User: What surface of the target does the binder cover?

Expert: The target is a peptidoglycan-binding protein from an unclassified Streptomyces, possibly just one domain of it. The surface in question spans the end of one helix, the loop after it and the last helix of the chain. The structures and binding effects here are all computed, and none is a laboratory measurement.

User: The binder is a nanobody, and both chains are numbered sequentially from their first residue.

Target: MLSVGSRGPDVVDLQQRLQGIGLYTGAADGYFDVSLQTALRRYQTARNIPQEDGAYGPLTRVVLTAETG

Starting binder: EVQLVESGGGLVQPGGSLRLSCAASGYTFSKLVMGWYRQAPGKGREFVAAIDNPGNIEYADSVKGRFTISRDNSKNTVYLQMNSLRAEDTAVYYCAAFIISPSGKTYWGQGTQVTVSS

Backbone model:
Amino acid sequence: MLSVGSRGPDVVDLQQRLQGIGLYTGAADGYFDVSLQTALRRYQTARNIPQEDGAYGPLTRVVLTAETG
Amino acid sequence: EVQLVESGGGLVQPGGSLRLSCAASGYTFSKLVMGWYRQAPGKGREFVAAIDNPGNIEYADSVKGRFTISRDNSKNTVYLQMNSLRAEDTAVYYCAAFIISPSGKTYWGQGTQVTVSS
Repeated sequence: MLSVGSRGPDVVDLQQRLQGIGLYTGAADGYFDVSLQTALRRYQTARNIPQEDGAYGPLTRVVLTAETG
Repeated sequence: EVQLVESGGGLVQPGGSLRLSCAASGYTFSKLVMGWYRQAPGKGREFVAAIDNPGNIEYADSVKGRFTISRDNSKNTVYLQMNSLRAEDTAVYYCAAFIISPSGKTYWGQGTQVTVSS
């Protein structure tokens, strides 16, 4: 699970996927900051993803990966 | 509108097995991420497993190695094979469908009771 403060290539992948659907406008710099958290919350709300609010958990990963290929 | 019909719940002894099924209709099944959640008495709804159309799978840590999610696209059905059941697996199990789109919705089944008791 990734959350604020996480770093690394999994964060880059998340940033790029959210950029691709227009929800994240920051850099894909591999640092999970509050702006990424806000974008992720918007995604989770729009897709009715329960219980992972602002964190990149297993359901969000499956749904976002399925959406963004 | 997506409709989900669950089956396969019941009473089983610890160490036993059950297979849950969920038939989906009202949307192109290949465009659904299918999942299972559960809710034990007095607790919130908890993620169990999810599967997308290419076959990417995630499990909750508490069920890894014991539960297997699968899908049969020819039958528009998702399955949860539950092995080595424990008392703490007792819950109402919900099928969920997640539409892959910018305005996607989540649909839930009515739930099927699984009770693990000696």

Does V33->Q, in the binder's CDR1, weaken or strengthen the association?

Expert: It weakens it, in the prediction. A branched hydrophobic side chain becomes longer and polar, but neither version settles into a reliable pose, so contacts cannot explain the loss. The starting design remains the current lead.

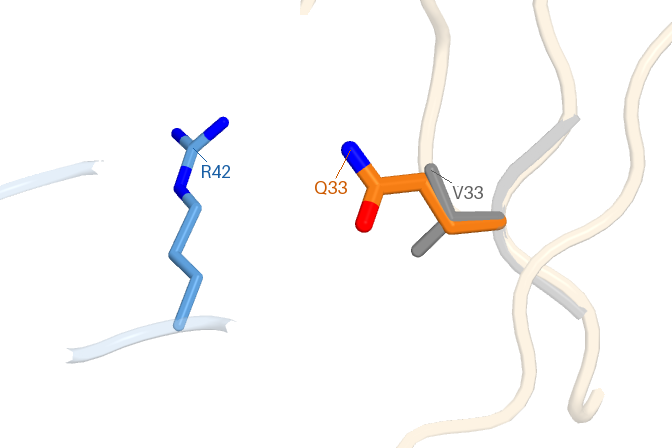
V33->Q near target R42, with the old binder laid onto the new pose; in the close-ups the old side chain is gray, the new one orange and the target's residues blue. Dashes in these pictures mark polar contacts in a single prediction; the discussion ignores those that don't recur across predictions.

User: Does T106->H, in CDR3, make this a better binder?

Expert: No, it is predicted to be about the same. The placement is uncertain with either threonine or the larger histidine ring, and the change is dropped.

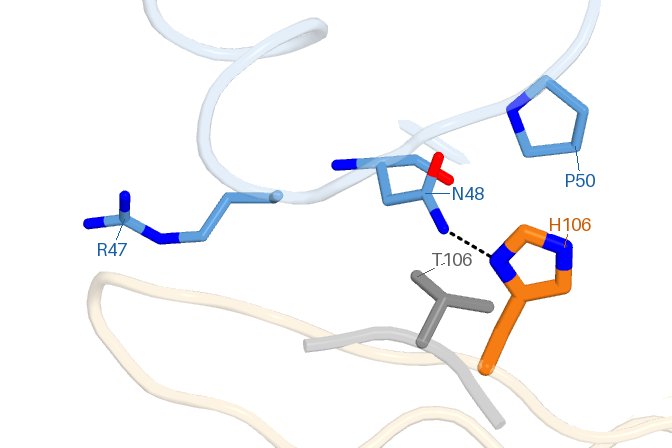
T106->H with target R47, N48 and P50.

User: Does G104->Q, also in CDR3, tend to improve or spoil binding?

Expert: It tends to spoil predicted binding. Glycine allows backbone shapes that other residues adopt poorly, so the loop may need it, though there is still no dependable pose to check that against. G104 stays.

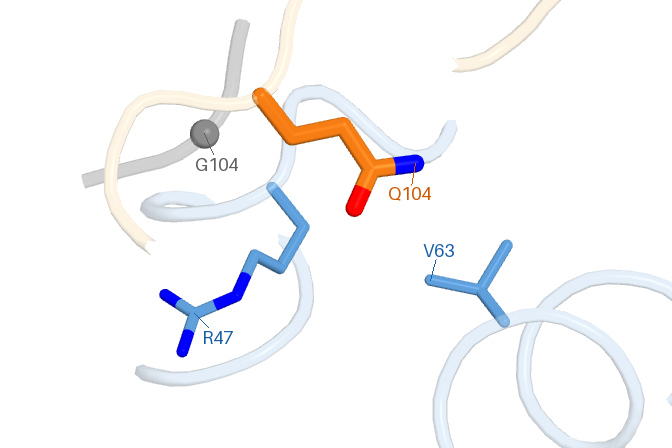
G104->Q with target R47 and V63.

User: Does S103->Y, next door, push affinity up or down?

Expert: Neither direction, the prediction suggests. Trading a small hydroxyl side chain for a large aromatic one leaves the pose unresolved, so the starting design is still the current lead.

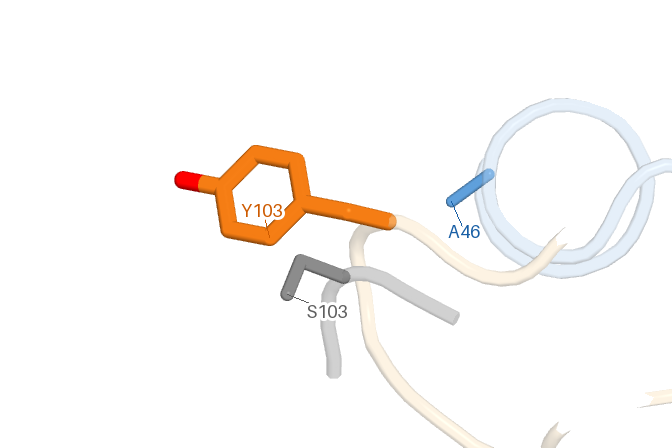
S103->Y with target A46.

User: Does T106->S make a better or a worse binder?

Expert: A better one, as modelled. The previously unsettled binder now takes a defined position, with its S106 just brushing N48 in the target's loop. Serine keeps threonine's hydroxyl without the methyl group, which may ease the fit there. This design becomes the current lead.

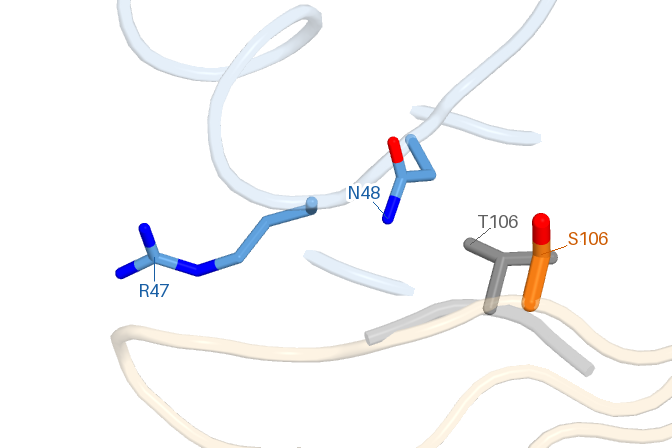
T106->S with target R47 and N48.

User: If we introduce G104->R, should we expect an improvement?

Expert: No, expect a steep decline. In the current lead, the backbone of G104 hydrogen bonds to target N48, whereas with arginine the binder has no reliable pose. Glutamine also fared badly here, suggesting that this stretch of CDR3 needs glycine's small size or flexibility. The change is discarded.

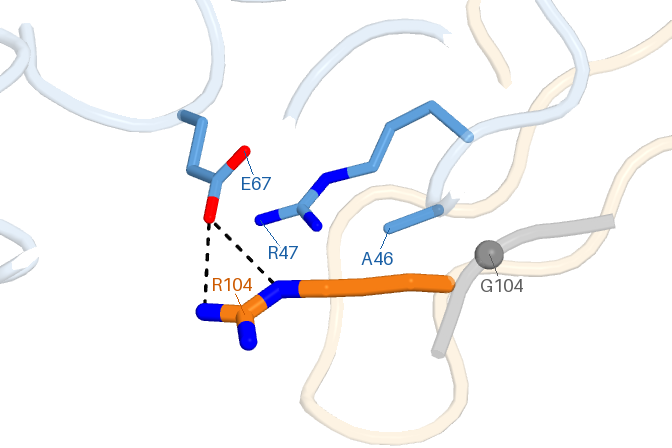
G104->R with target A46, R47 and E67.

User: Does F98->V + P102->A, both in CDR3, weaken or strengthen the association?

Expert: It greatly weakens the predicted association. Binder F98 lies against target P50 and L59, and the backbone of binder P102 hydrogen bonds to target R47. After the changes, no pose can be trusted. Losing the aromatic surface or proline's rigidity could each matter, and neither change is kept.

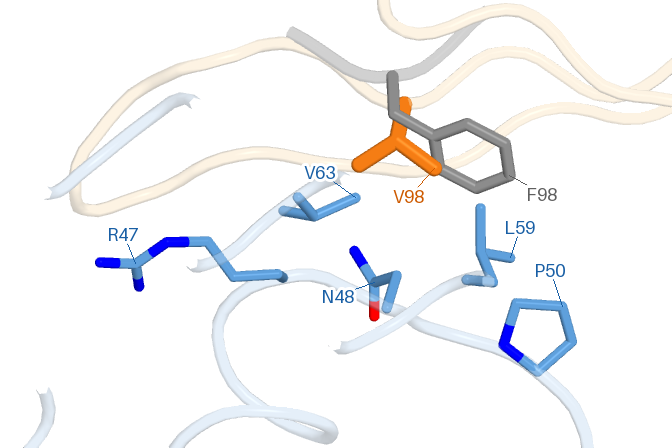
F98->V with target R47, N48, P50, L59 and V63.

User: Does S106->K make this a better binder?

Expert: No, it is predicted to be far worse. Serine's light touch on target N48 gives way to an uncertain placement of the whole binder. A long, charged lysine probably fits poorly so close to the target's loop, and S106 stays.

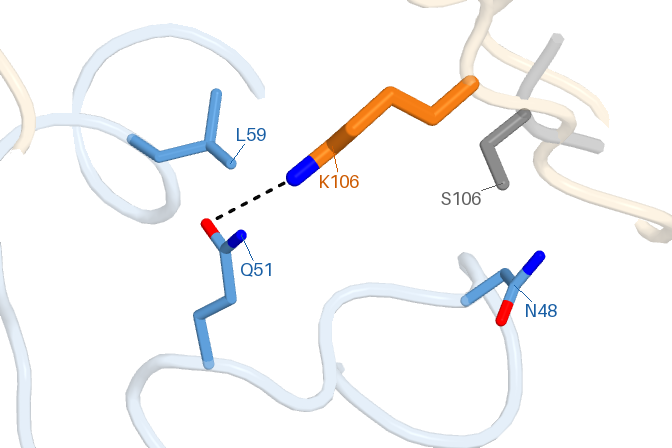
S106->K with target N48, Q51 and L59.

User: Does S101->G, in CDR3, tend to improve or spoil binding?

Expert: It improves predicted binding by a wide margin. Serine and glycine both make a backbone hydrogen bond to target R47, and the one from binder P102 to R47 is actually lost, so the contacts do not explain the gain. Perhaps glycine lets the loop sit with less strain. The current lead now carries T106->S + S101->G.

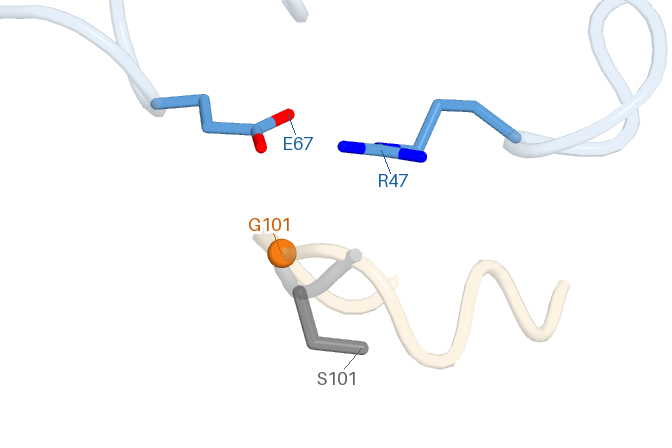
S101->G with target R47 and E67.

User: Does E58->R, in CDR2, push affinity up or down?

Expert: Sharply down, in the prediction. Binder E58 rests against target P58, R61 and V62 and forms a salt bridge with R61. With arginine, the pose becomes unreliable, plausibly because an attraction has become a repulsion between positive charges. E58 stays.

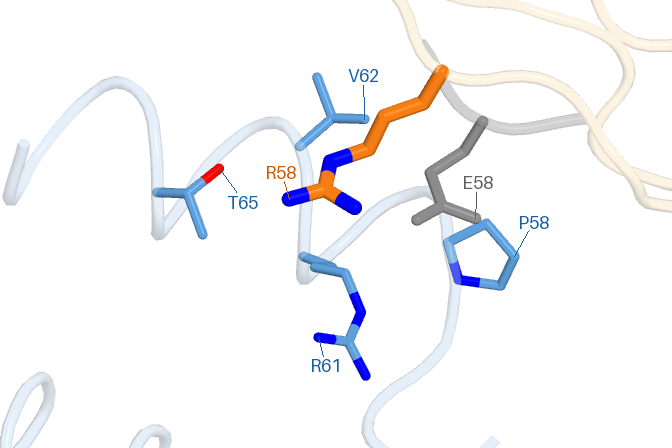
E58->R with target P58, R61, V62 and T65.

User: Does A50->V in CDR2 + G101->Y make a better or a worse binder?

Expert: A much worse one, as computed. Binder V50 still meets target V62, as alanine does, but Y101 only grazes target E67, and glycine's backbone bond to target R47 is gone. Binder D52 and I100 gain packing on target V62 and V63 respectively, while binder V33 loses both of those residues and binder Y37 loses target P50. The extra bulk seems to shift the binder, though neither change can be blamed alone. Both are dropped.

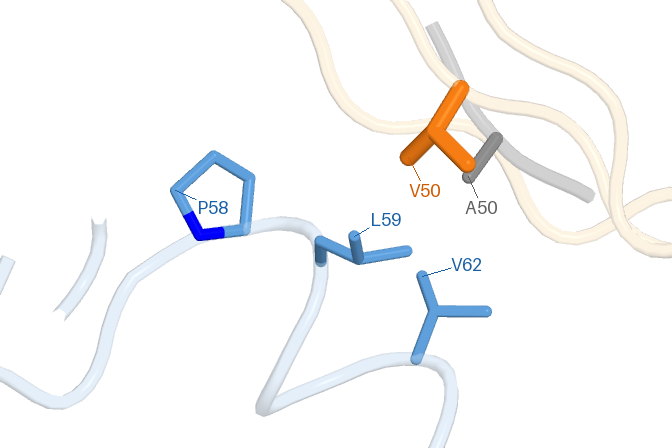
A50->V with target P58, L59 and V62.

User: If we introduce F98->V + G104->D, should we expect an improvement?

Expert: No, expect a large decline. Valine keeps phenylalanine's contacts with target L59 and V63 but loses target P50, as does binder Y37. Where G104 skims target A46, R47 and N48, D104 makes a backbone hydrogen bond to N48. Binder S103 also gains backbone bonds to target A46 and N48, and binder D52 packs against target V62. These gains evidently do not compensate, whether the cost lies in uncovering P50 or in replacing glycine. The current lead stands.

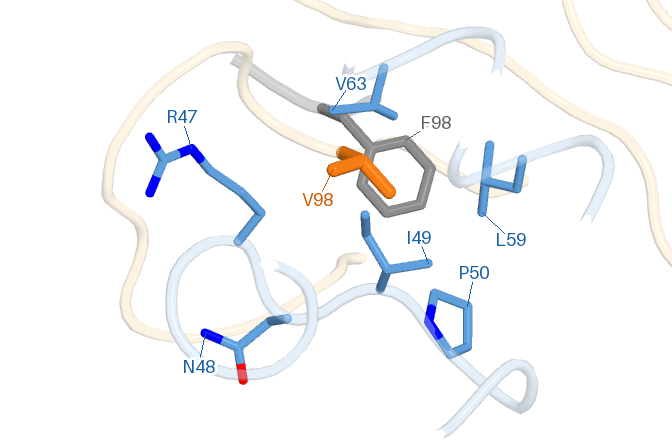
F98->V with target R47, N48, I49, P50, L59 and V63.

User: Does D52->S in CDR2 + I100->V in CDR3 weaken or strengthen the association?

Expert: It strengthens it, according to the prediction. Binder position 52 lightly touches target V62 and A66 before and after, and position 100 sits against target A66 and E67 in both designs, so the contacts offer no explanation. Smaller side chains, or one less negative charge, may suit the helix, but the credit cannot be divided. Both changes join the current lead.

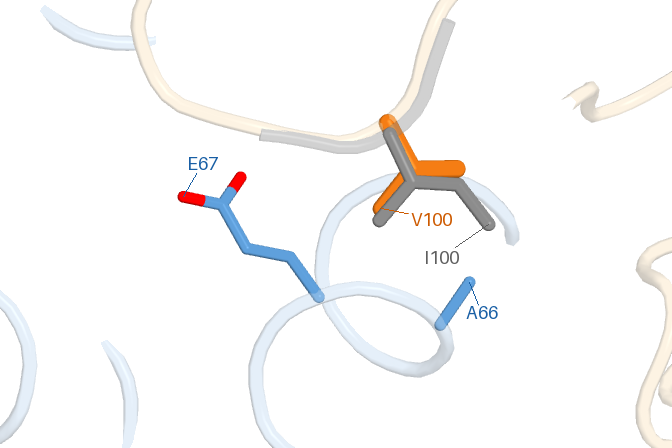
I100->V with target A66 and E67.

User: Does K31->R, in CDR1, make this a better binder?

Expert: No, predicted binding is essentially unchanged. The positive charge is preserved, and neither side chain makes lasting contact with the target. K31 stays.

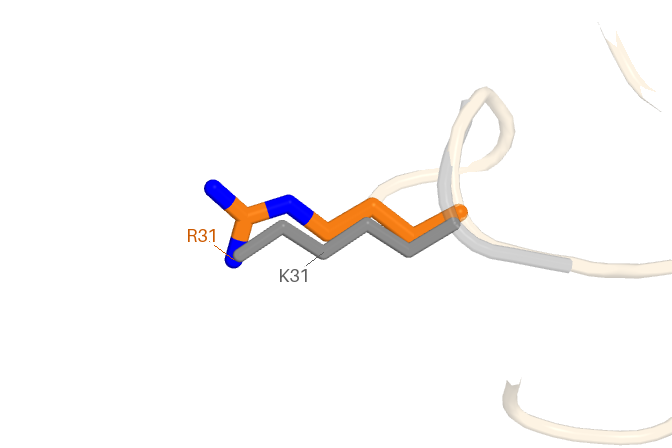
K31->R, with no target residue close enough to be drawn.

User: Does the neighboring S30->T tend to improve or spoil binding?

Expert: It seems to do neither in the prediction. Neither residue engages the target consistently, so the added methyl group has little to act on. The change is left out.

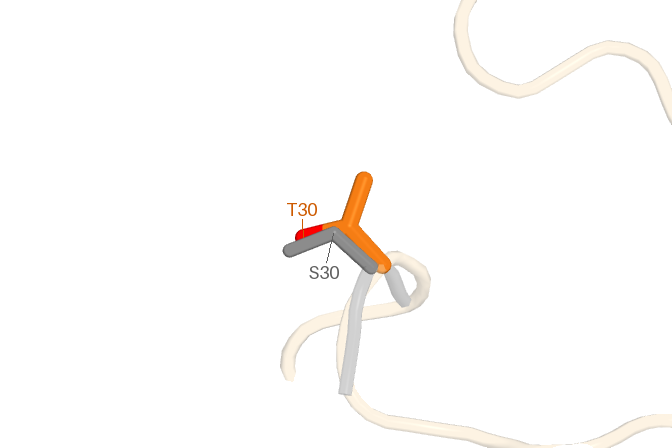
S30->T, with no target residue close enough to be drawn.

User: Does S106->E push affinity up or down?

Expert: Down, as modelled. In the current lead, S106 both packs against target N48 and hydrogen bonds to it. Glutamate keeps only the packing, and although the backbone of binder G104 picks up a bond to N48, binder Y37 loses target L59. With lysine also unfavorable, the trouble looks more like length than the sign of the charge. S106 is retained.

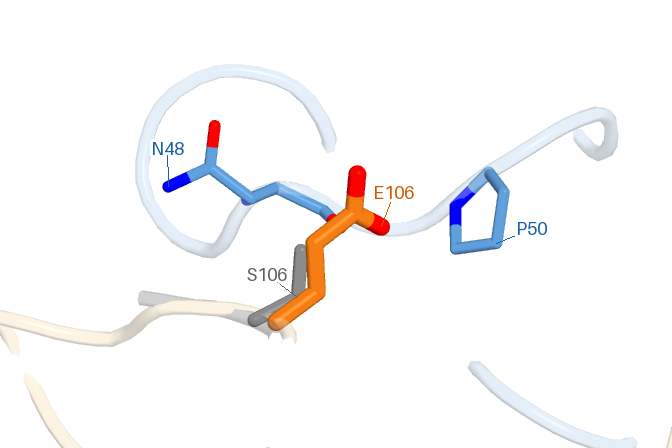
S106->E with target N48 and P50.

User: Does I51->V in CDR2 + G104->Q make a better or a worse binder?

Expert: A far worse one, by prediction. Binder position 51 has only marginal contact with target V62 either way. Q104 presses against target A46, where glycine merely skims A46 and R47. Since G104->Q alone hurt the starting design, it is the likelier cause, though I51->V may contribute. Neither is kept.

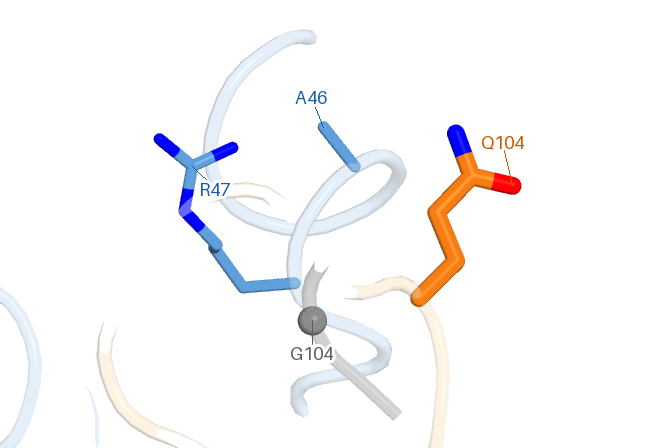
G104->Q with target A46 and R47.

User: If we introduce S52->T, should we expect an improvement?

Expert: No, expect a large decline. Threonine touches target V62 and A66 as faintly as serine does, but binder V33 loses its packing against target V62 and V63, and binder A50 loses V62 too. Branching next to the backbone, which both serine and aspartate lack, may pry this part of the binder off the helix. S52 stays.

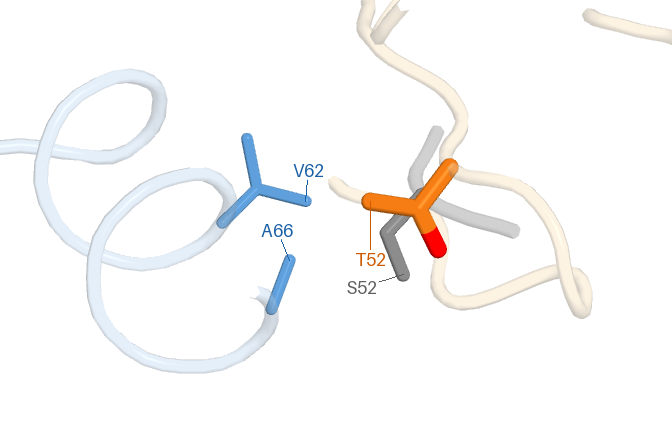
S52->T with target V62 and A66.

User: Which design comes out best overall?

Expert: The one carrying D52->S + I100->V + S101->G + T106->S. It is predicted to bind far better than the starting design, and its modelled interface is confident.

Final binder: EVQLVESGGGLVQPGGSLRLSCAASGYTFSKLVMGWYRQAPGKGREFVAAISNPGNIEYADSVKGRFTISRDNSKNTVYLQMNSLRAEDTAVYYCAAFIVGPSGKSYWGQGTQVTVSS

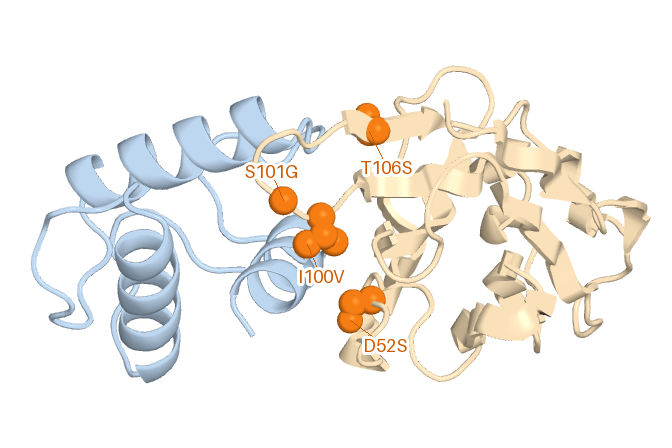
The whole final complex, with the target pale blue, the binder pale orange and the side chains that differ from the start as orange spheres.

User: What does this target want from a binder?

Expert: The predictions favor hydrophobic cover for its nonpolar surface. Binder F98 and the framework aromatics Y37, F47 and W108 together cover target P50, P58 and L59, although the framework's role is read from the structure alone. Along the helix, binder V33 meets target V62 and V63, binder A50 meets V62, and binder V100 meets target A66 and E67.

Polar contacts complete the interface. The predictions favor an acidic residue at binder position 58, opposite target R61, and a small serine at 106 to hydrogen bond with target N48. The backbones of binder G101 and R45 bond to target R47 and Q51 respectively. Glycine is preferred at binder positions 101 and 104, and serine over threonine at 52, while conservative changes at 30 and 31 make little difference.

The predictions argue against a positive charge at binder position 58, long charged side chains at 106, branching at 52 and replacing either of those glycines. Shrinking F98 also looks risky, though it appears only in paired changes. Overall, they favor a compact, flexible CDR3 against the target's loop, with the hydrophobic packing beside it left undisturbed.